# A nanobody against a CheY-like response regulator

The starting design is a nanobody of 118 residues, and it has no reliably predicted way of sitting on its target, a Cyclobacteriaceae response regulator with a CheY-like receiver domain and an HTH DNA-binding domain. Nothing here is measured in a lab: every structure and outcome is computed.

Target: MENTKNVLIIEDEILIAEDLAFLLEDMGYRHIGIANNSEKALELFCNHQVDLVLCDININGDKDGIETVQVLLQYKKTPIIYISAFSDQKTVQRAIATSPSSFLTKPYNERSVQIAIDLAVANFSKNSLQLEENETYQKLTQREREIIALIAEGKTSSEIADRLYISPTTAAKHRNNILAKTGCNNTSEVIKLLYS

Starting nanobody: QVQLQESGGGLVQPGGSLRLSCAASGSTSSILVMGWYRQVPGKERELVATINTRGYTNFADSARGRFTISRGNAKNTVYLQMNNLKPEDTAVYYCWSLSLGRSPTTTWGQGTQVTVSS

This is the structural model for those sequences.
Amino acid sequence: MENTKNVLIIEDEILIAEDLAFLLEDMGYRHIGIANNSEKALELFCNHQVDLVLCDININGDKDGIETVQVLLQYKKTPIIYISAFSDQKTVQRAIATSPSSFLTKPYNERSVQIAIDLAVANFSKNSLQLEENETYQKLTQREREIIALIAEGKTSSEIADRLYISPTTAAKHRNNILAKTGCNNTSEVIKLLYS
Amino acid sequence: QVQLQESGGGLVQPGGSLRLSCAASGSTSSILVMGWYRQVPGKERELVATINTRGYTNFADSARGRFTISRGNAKNTVYLQMNNLKPEDTAVYYCWSLSLGRSPTTTWGQGTQVTVSS
Repeated sequence: MENTKNVLIIEDEILIAEDLAFLLEDMGYRHIGIANNSEKALELFCNHQVDLVLCDININGDKDGIETVQVLLQYKKTPIIYISAFSDQKTVQRAIATSPSSFLTKPYNERSVQIAIDLAVANFSKNSLQLEENETYQKLTQREREIIALIAEGKTSSEIADRLYISPTTAAKHRNNILAKTGCNNTSEVIKLLYS
Repeated sequence: QVQLQESGGGLVQPGGSLRLSCAASGSTSSILVMGWYRQVPGKERELVATINTRGYTNFADSARGRFTISRGNAKNTVYLQMNNLKPEDTAVYYCWSLSLGRSPTTTWGQGTQVTVSS
């Protein structure tokens, strides 16, 4: 129970939301509830312990998912994963401006949901603001940053390759580029350099 | 529809205490959360403490253990008791509310200055 993350789902398509809730519970997460609009989302968020929010950008009502998250974050800073359709680029840019912890694109499956959650947790950690300000971290590509987050969670090289849909050779190449850019001899030193 | 009025700010020495109050008027039945933010010049407003209608509280790490938040008997007033004040607590403190309805909205007070200095 102490290690179980409590998740709030904000999604107005009830069958989609129920499928996502079922998937999350199978993965070992506990959902607090499903909110189909901003009012219900805020009511649930403010009255329960919420560790993570999965929020569809497009929801019905006066506020969309991004506007809803902006209000939530005024109340309590929490890891946010936006769910978006691939083709909605203008809306994705609005979402990025809120500094979300991660994105999840439709269609998704267990693996893509787990990757989005792993990234959200890693990016939101107590050191995530300090990490984004680190000059060495800023020299890294987005893919290299994704790999560092998974390393910080203790994932093996094979787990990293599998989760990112890349070959072990490609994962090794990214790791070597990280070491070269950071001046480190191994990934433990990288984590110490970036998270200290 | 909601209007917020702060009071209780002022000058205090380090280690001292102040009590801020905020009275809400207008469409107060829709208020879900009230609380306090603060702002140092040149920085963004940051959360200090909130209390919802069920009495649940939330605090920033810098305030936890030194500050308490409570609701008055009138239900539309919240108090922030600030103890063991430090120079870094110097800021403009804003009352804040979140109201539900057809669309959730937030409201800010005009702010009250708290200055902690010897």

Numbering is sequential along each chain, without an antibody scheme. Mutations are always in the nanobody, and each variant is compared with the running best, initially the starting design.

## Across the CDR loops

What's the verdict on N52M in CDR2 with G101Q in CDR3? Neither original residue has a dependable contact.

Prediction: Unfavourable, with weaker binding. The variant finds no settled pose either, so contacts cannot explain the drop.

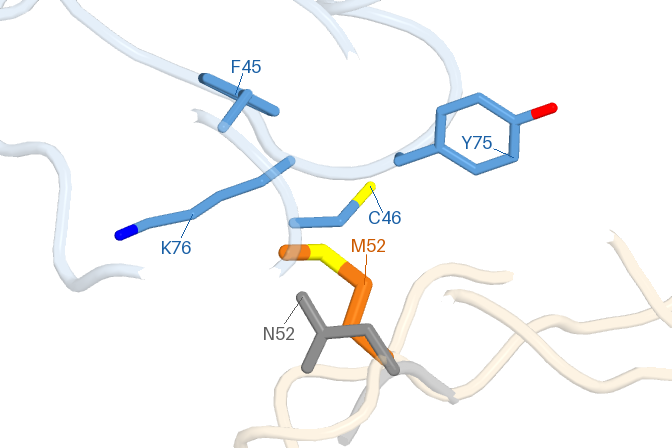
N52M in an overlay of the two designs near target F45, C46, Y75 and K76, with the old side chain gray, the new one orange and target residues blue. Only one of the repeated predictions is pictured each time, with dashes for its possible hydrogen bonds; some don't hold up in repeat predictions, and the text doesn't count them.

How would you describe the impact of V33L in CDR1 with L98I in CDR3? Neither old side chain has a known partner.

Prediction: Negative, most likely. Both swaps stay hydrophobic while changing size or branching, but the pose remains too uncertain to show why they hurt.

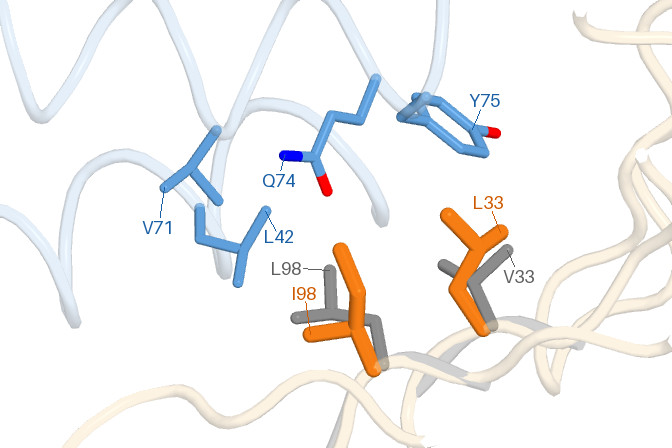
L98I and V33L in an overlay near target L42, V71, Q74 and Y75.

Does the N52S and R54N variant bind better or worse than the running best? Both CDR2 residues start without established contacts.

Prediction: Better; binding improves, and this becomes the running best. A credible pose appears, with S52 hydrogen bonding to target N47 and N54 resting against that same residue. Short, neutral polar side chains probably suit its amide, though neither mutation can take the credit alone.

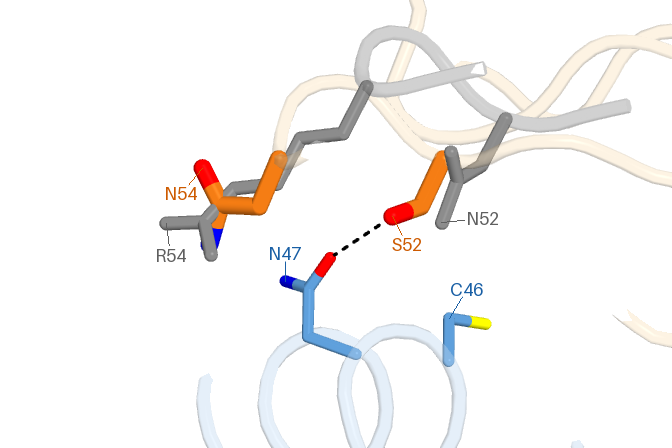
N52S and R54N beside target C46 and N47.

## The contacts of CDR1, CDR2 and CDR3

Should I worry about V33Y with T50S? V33 lies against target C46 and Y75, while T50 in CDR2 both touches and hydrogen bonds to Y75.

Prediction: Yes, binding worsens greatly, and the pose becomes unreliable. A tyrosine may be too large for the space valine fills, although T50S also removes a methyl group nearby.

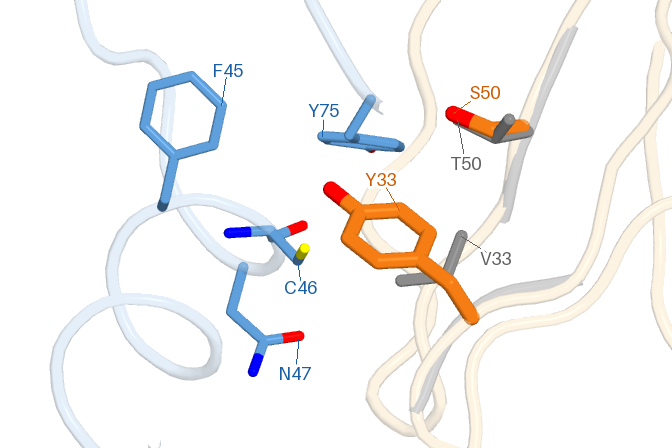
V33Y and T50S in an overlay near target F45, C46, N47 and Y75.

What's the verdict on T105S? This CDR3 threonine makes no consistent contact with the target.

Prediction: Neutral, with binding essentially unchanged. Serine has no steady partner either, which probably explains the tolerance. Elsewhere, nanobody T106 gains a hydrogen bond to target Q74, and nanobody Y56 stops packing against Q49. The mutation is not kept.

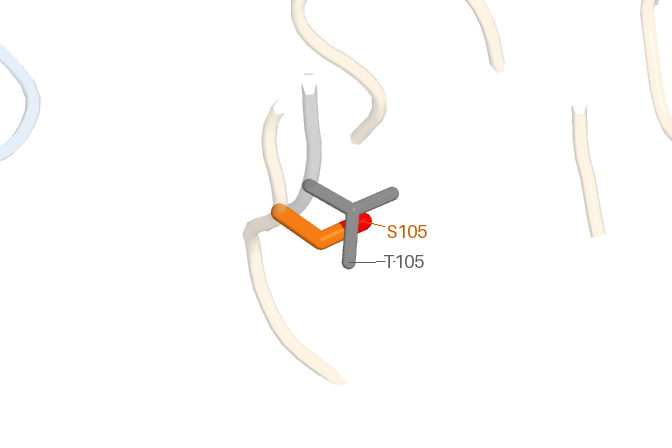
T105S, with no target residue close enough to be drawn.

What impact do V33I, N58Q and P104G have together? V33 meets target C46 and Y75, N58 in CDR2 grazes Y75 and K76, and P104 in CDR3 rests on L42 and K63.

Prediction: Negative, most likely, and no clear pose survives. Glycine removes the proline ring and may loosen the loop, while isoleucine adds bulk at position 33. Any of the mutations could be responsible.

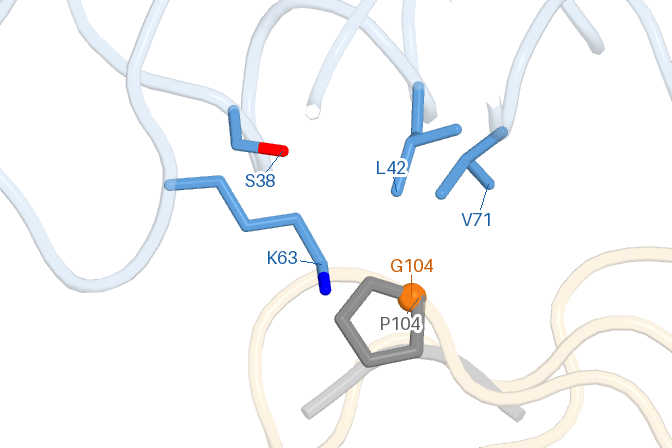
P104G near target S38, L42, K63 and V71.

Is the S52I, P104T and T106V variant a better or worse binder than the running best? S52 hydrogen bonds to target N47, P104 sits against L42 and K63, and T106 only brushes Q74.

Prediction: Much worse; binding drops sharply and the placement becomes uncertain. Isoleucine cannot make serine's side-chain hydrogen bond, and threonine lacks proline's rigidity. Both are plausible causes, but neither is isolated.

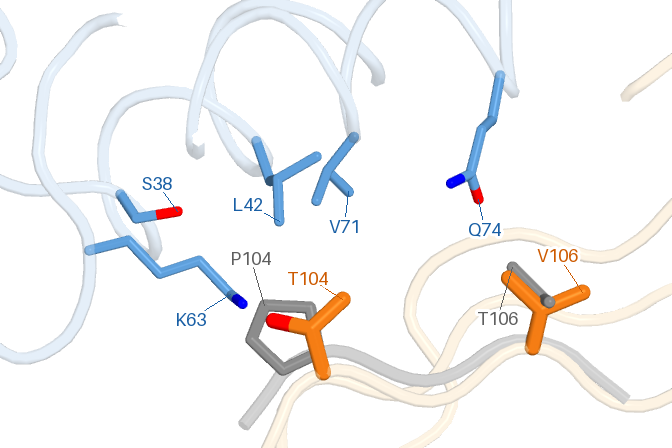
P104T and T106V in an overlay near target S38, L42, K63, V71 and Q74.

Might S52D, Y56Q and L100R wreck binding? S52 bonds to target N47. Y56 in CDR2 lies along N47, H48 and Q49, hydrogen bonding to the last, and L100 in CDR3 contacts E39, L42 and E43.

Prediction: Yes, binding falls steeply, with no trustworthy pose. Arginine might seem a match for the target's glutamates, but it gives up leucine's compact hydrophobic shape beside L42. Burying a charge at position 52 or losing the ring at 56 could also contribute.

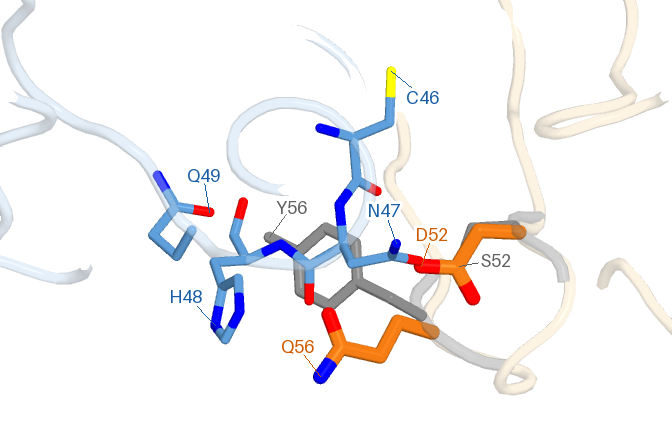
Y56Q and S52D in an overlay near target C46, N47, H48 and Q49.

What's the verdict on S30G, Y56N and N58Y? S30 in CDR1 has no regular partner, Y56 covers target N47 through Q49, and N58 lightly touches Y75 and K76.

Prediction: Favourable: binding improves, and all three mutations enter the running best. N56 hydrogen bonds to the backbone of target C46 and, through its own backbone, to Y75. Y58 leans on K76 and K77, while G30 stays clear of the target.

The neighbours adjust too. Nanobody T50 gains a hydrogen bond to the target's Y75 backbone, W96 gains one to Q74, and S52 trades its bond to N47 for one to the C46 backbone. A shorter residue at 56 may let CDR2 settle closer, though the mutations are not separated here.

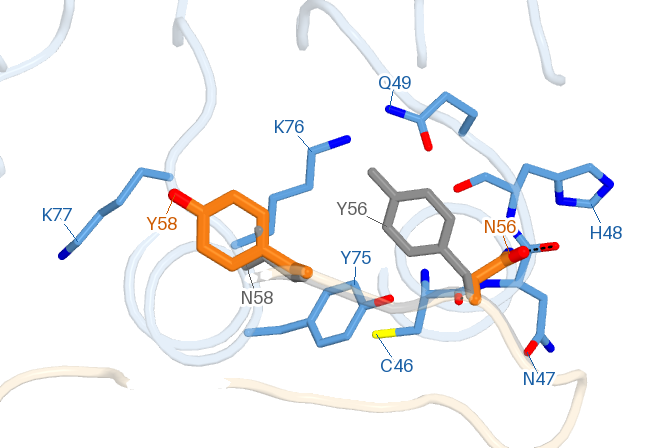
Y56N and N58Y in an overlay near target C46 through Q49 and Y75 through K77.

## Individual loop positions

How would you describe the impact of S103G? This CDR3 serine rests against target D62.

Prediction: Negligible, most likely. G103 just skims target E39, and nanobody N54 loses its packing against N47. The serine's contact appears to contribute little, and the running best is unchanged.

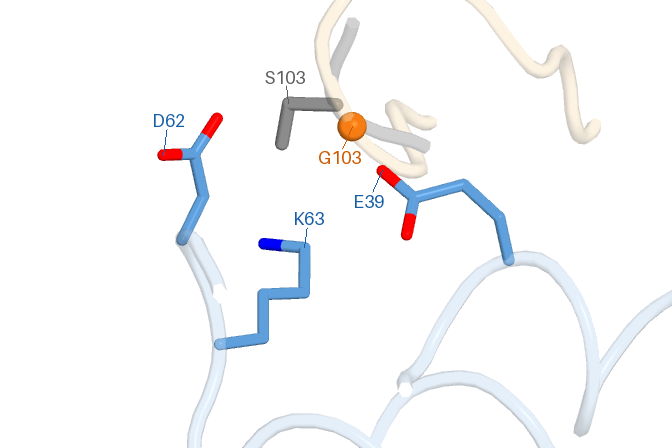
S103G near target E39, D62 and K63.

Does T53S bind better or worse than the running best? T53 in CDR2 makes only glancing contact with target N47.

Prediction: Neither, it's about the same. Serine grazes N47 too, suggesting that threonine's methyl group does little here. Nanobody S103 loses its contact with target D62, and the mutation is left behind.

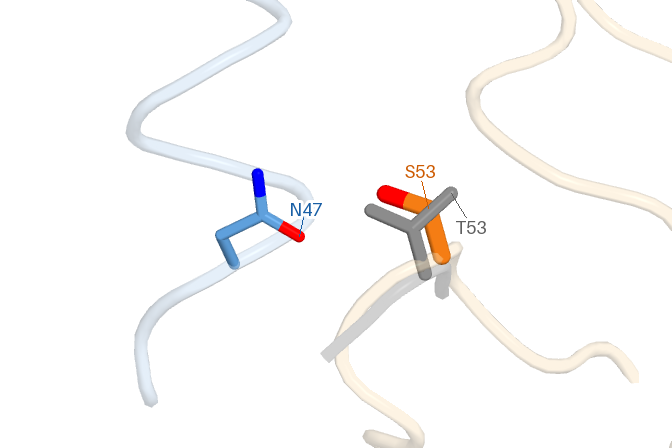
T53S beside target N47.

Should I worry about V33A? The valine presses against target C46 and Y75.

Prediction: No, it should greatly enhance binding, and it joins the running best. A33 still contacts Y75 but no longer C46, while nanobody S52 regains its hydrogen bond to N47. Valine probably crowds this spot, so trimming it may let the surrounding loops fit better. That agrees with the losses in variants carrying leucine, isoleucine or tyrosine here, though those all have other mutations.

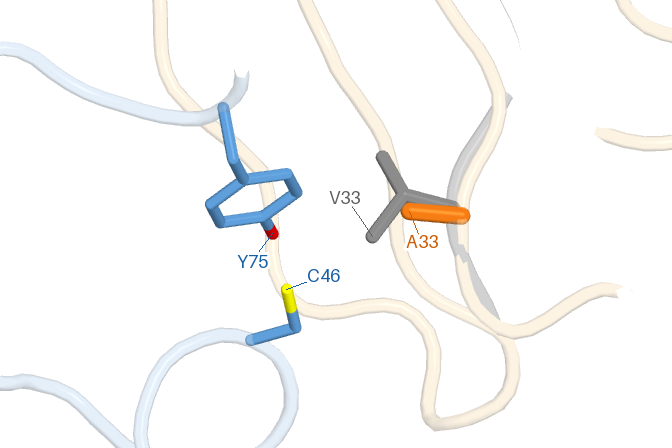
V33A beside target C46 and Y75.

What's the verdict on Y58N, a return to the starting residue? The tyrosine currently rests on target K76.

Prediction: Neutral, with about the same binding. N58 contacts target Y75 and K76 and hydrogen bonds to Y75, perhaps making up for the lost ring. This hints that N58Y is not the main source of the earlier gain, although position 33 has since changed. The running best retains Y58.

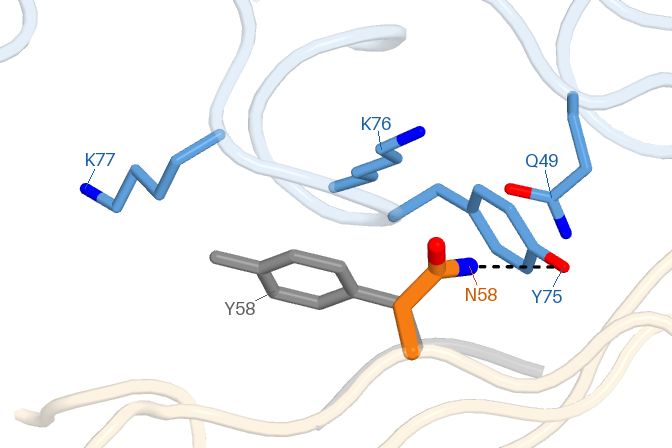
Y58N near target Q49, Y75, K76 and K77.

## Around target L42, C46 and Y75

What is the impact of T50S, I51L and L100Q? T50 lies against target Y75 and hydrogen bonds to its backbone, I51 brushes Y75, and L100 rests on E39 and L42.

Prediction: Negative, most likely. S50 and L51 preserve the old contacts, but Q100 only grazes target E39 and E43. Nanobody L32 also loses contact with E43, and S52 its bond to N47. The lost hydrophobic packing at position 100 is the likeliest cause, consistent with the poor result for the variant carrying arginine there.

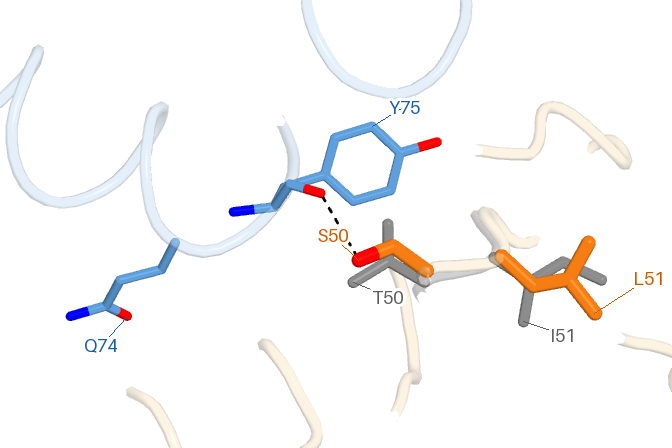
T50S and I51L beside target Q74 and Y75.

Does the L32D, N54Q and R102P variant bind better or worse than the running best? L32 in CDR1 nestles against target L42, E43 and C46, N54 meets N47, and R102 in CDR3 skims D62.

Prediction: Far worse; binding drops and no dependable pose remains. Aspartate would put a negative charge against a partly hydrophobic patch and next to target E43. That is a plausible cause, but proline could also reshape CDR3, and the longer glutamine may fit poorly.

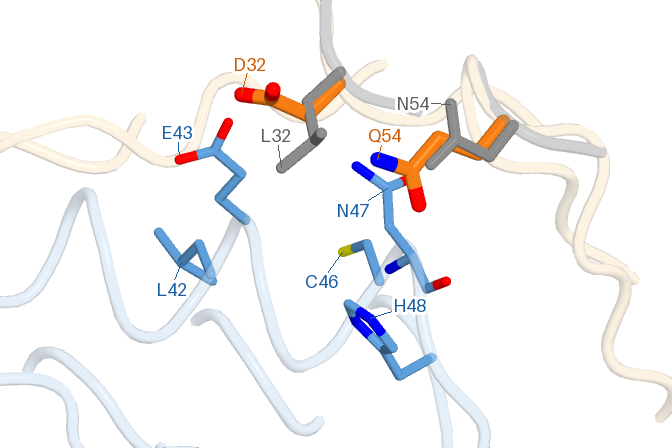
L32D and N54Q in an overlay near target L42, E43, C46, N47 and H48.

Are I51R, N54H and T106Y cause for worry? I51 lightly touches target Y75, N54 sits against N47, and T106 grazes V71 and Q74.

Prediction: Yes, binding worsens greatly, despite new contacts. Y106 packs against target V71 and Q74 and hydrogen bonds to the backbones of V71 and Y75, while nanobody S103 gains a bond to K63. R51 and H54 keep their predecessors' contacts.

However, nanobody T50 and N56 lose their hydrogen bonds to Y75, and S52 no longer packs against it. The bulkier residues may dislodge CDR2 from this tyrosine, at a cost the added contacts do not repay.

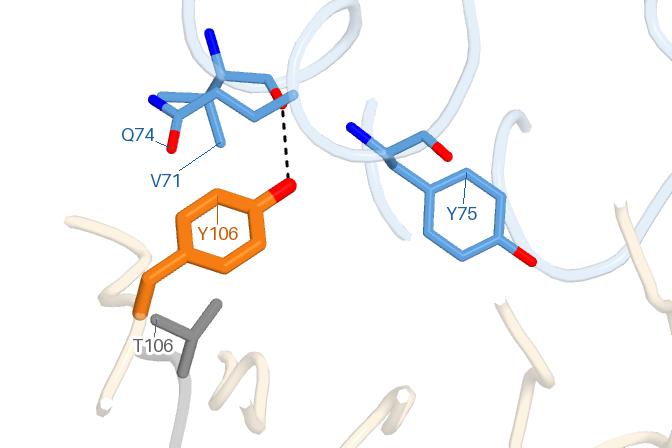
T106Y beside target V71, Q74 and Y75.

What's the verdict on L32K, T50Y and N56H? L32 contacts target L42, E43 and C46, and T50 touches Y75 and bonds to its backbone. N56 rests on N47 and hydrogen bonds to Y75 and the backbones of C46 and H48.

Prediction: Strongly unfavourable, with much weaker binding and no settled pose. Rings at 50 and 56 probably crowd the hydrogen-bond network, while lysine replaces a hydrophobic contact with a charge. Their separate effects are unknown.

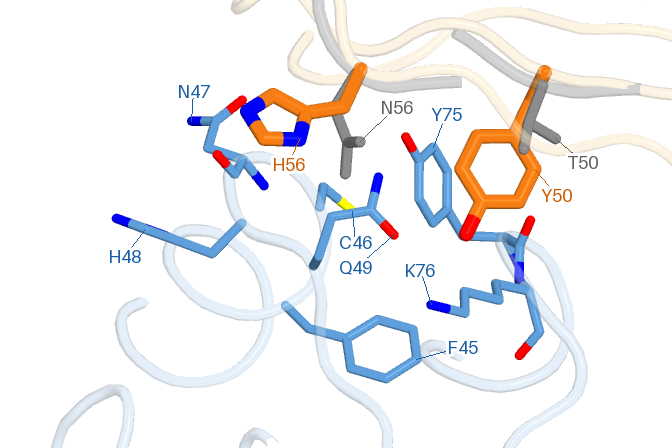
N56H and T50Y in an overlay near target F45 through Q49, Y75 and K76.

How would you describe the impact of S103P? The serine lies against target D62.

Prediction: Negligible, most likely, and the mutation is not kept. P103 brushes target D62 and K63, and nanobody P104 loses its contact with S38. With both glycine and proline tolerated, position 103 seems to ask little of its side chain.

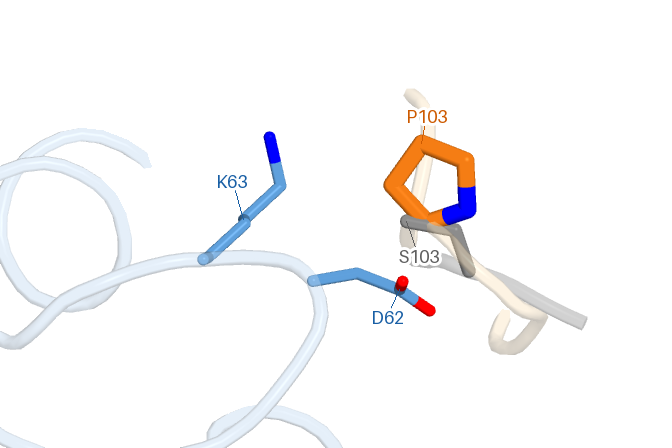
S103P near target D62 and K63.

## The whole interface

The best design overall is the V33A variant, which also carries S30G, N52S, R54N, Y56N and N58Y. It has a confidently modelled interface and is predicted to bind far better than the start.

Final nanobody: QVQLQESGGGLVQPGGSLRLSCAASGSTSGILAMGWYRQVPGKERELVATISTNGNTYFADSARGRFTISRGNAKNTVYLQMNNLKPEDTAVYYCWSLSLGRSPTTTWGQGTQVTVSS

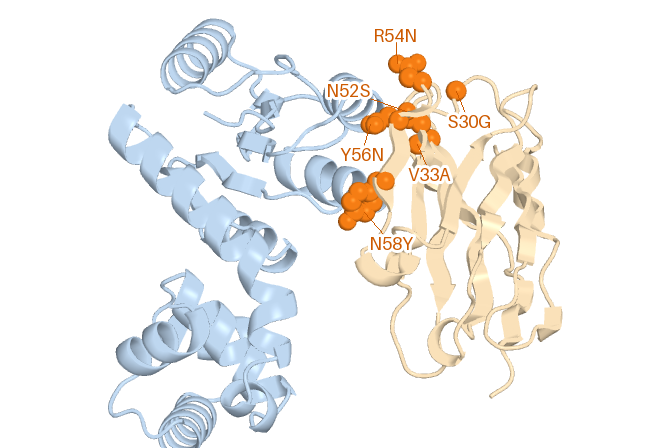
The final complex, with the target pale blue, the nanobody pale orange and side chains that differ from the start shown as orange spheres.

What does this target want from a binder? The predictions favor small side chains around target C46, N47 and Y75. Alanine at nanobody position 33 has the clearest support, since that mutation is tested alone. Short, neutral polar residues suit CDR2: T50, S52 and N56 hydrogen bond to the target's backbone, and N54 rests against N47.

Beside that network, the predictions favor keeping hydrophobic L32, L98, L100 and P104 around target L42. Nanobody W96 and framework Y37 pack against and hydrogen bond to target Q74, though neither is varied. Positions 53, 58, 103 and 105 tolerate the single swaps tried.

The choices to avoid, inferred mostly from combined mutations, are bulk at 33, 50 or 52, charge at 32, 52 or 100, and loss of the proline at 104. New contacts at the edge appear to be a poor trade if they loosen CDR2's hold on target Y75.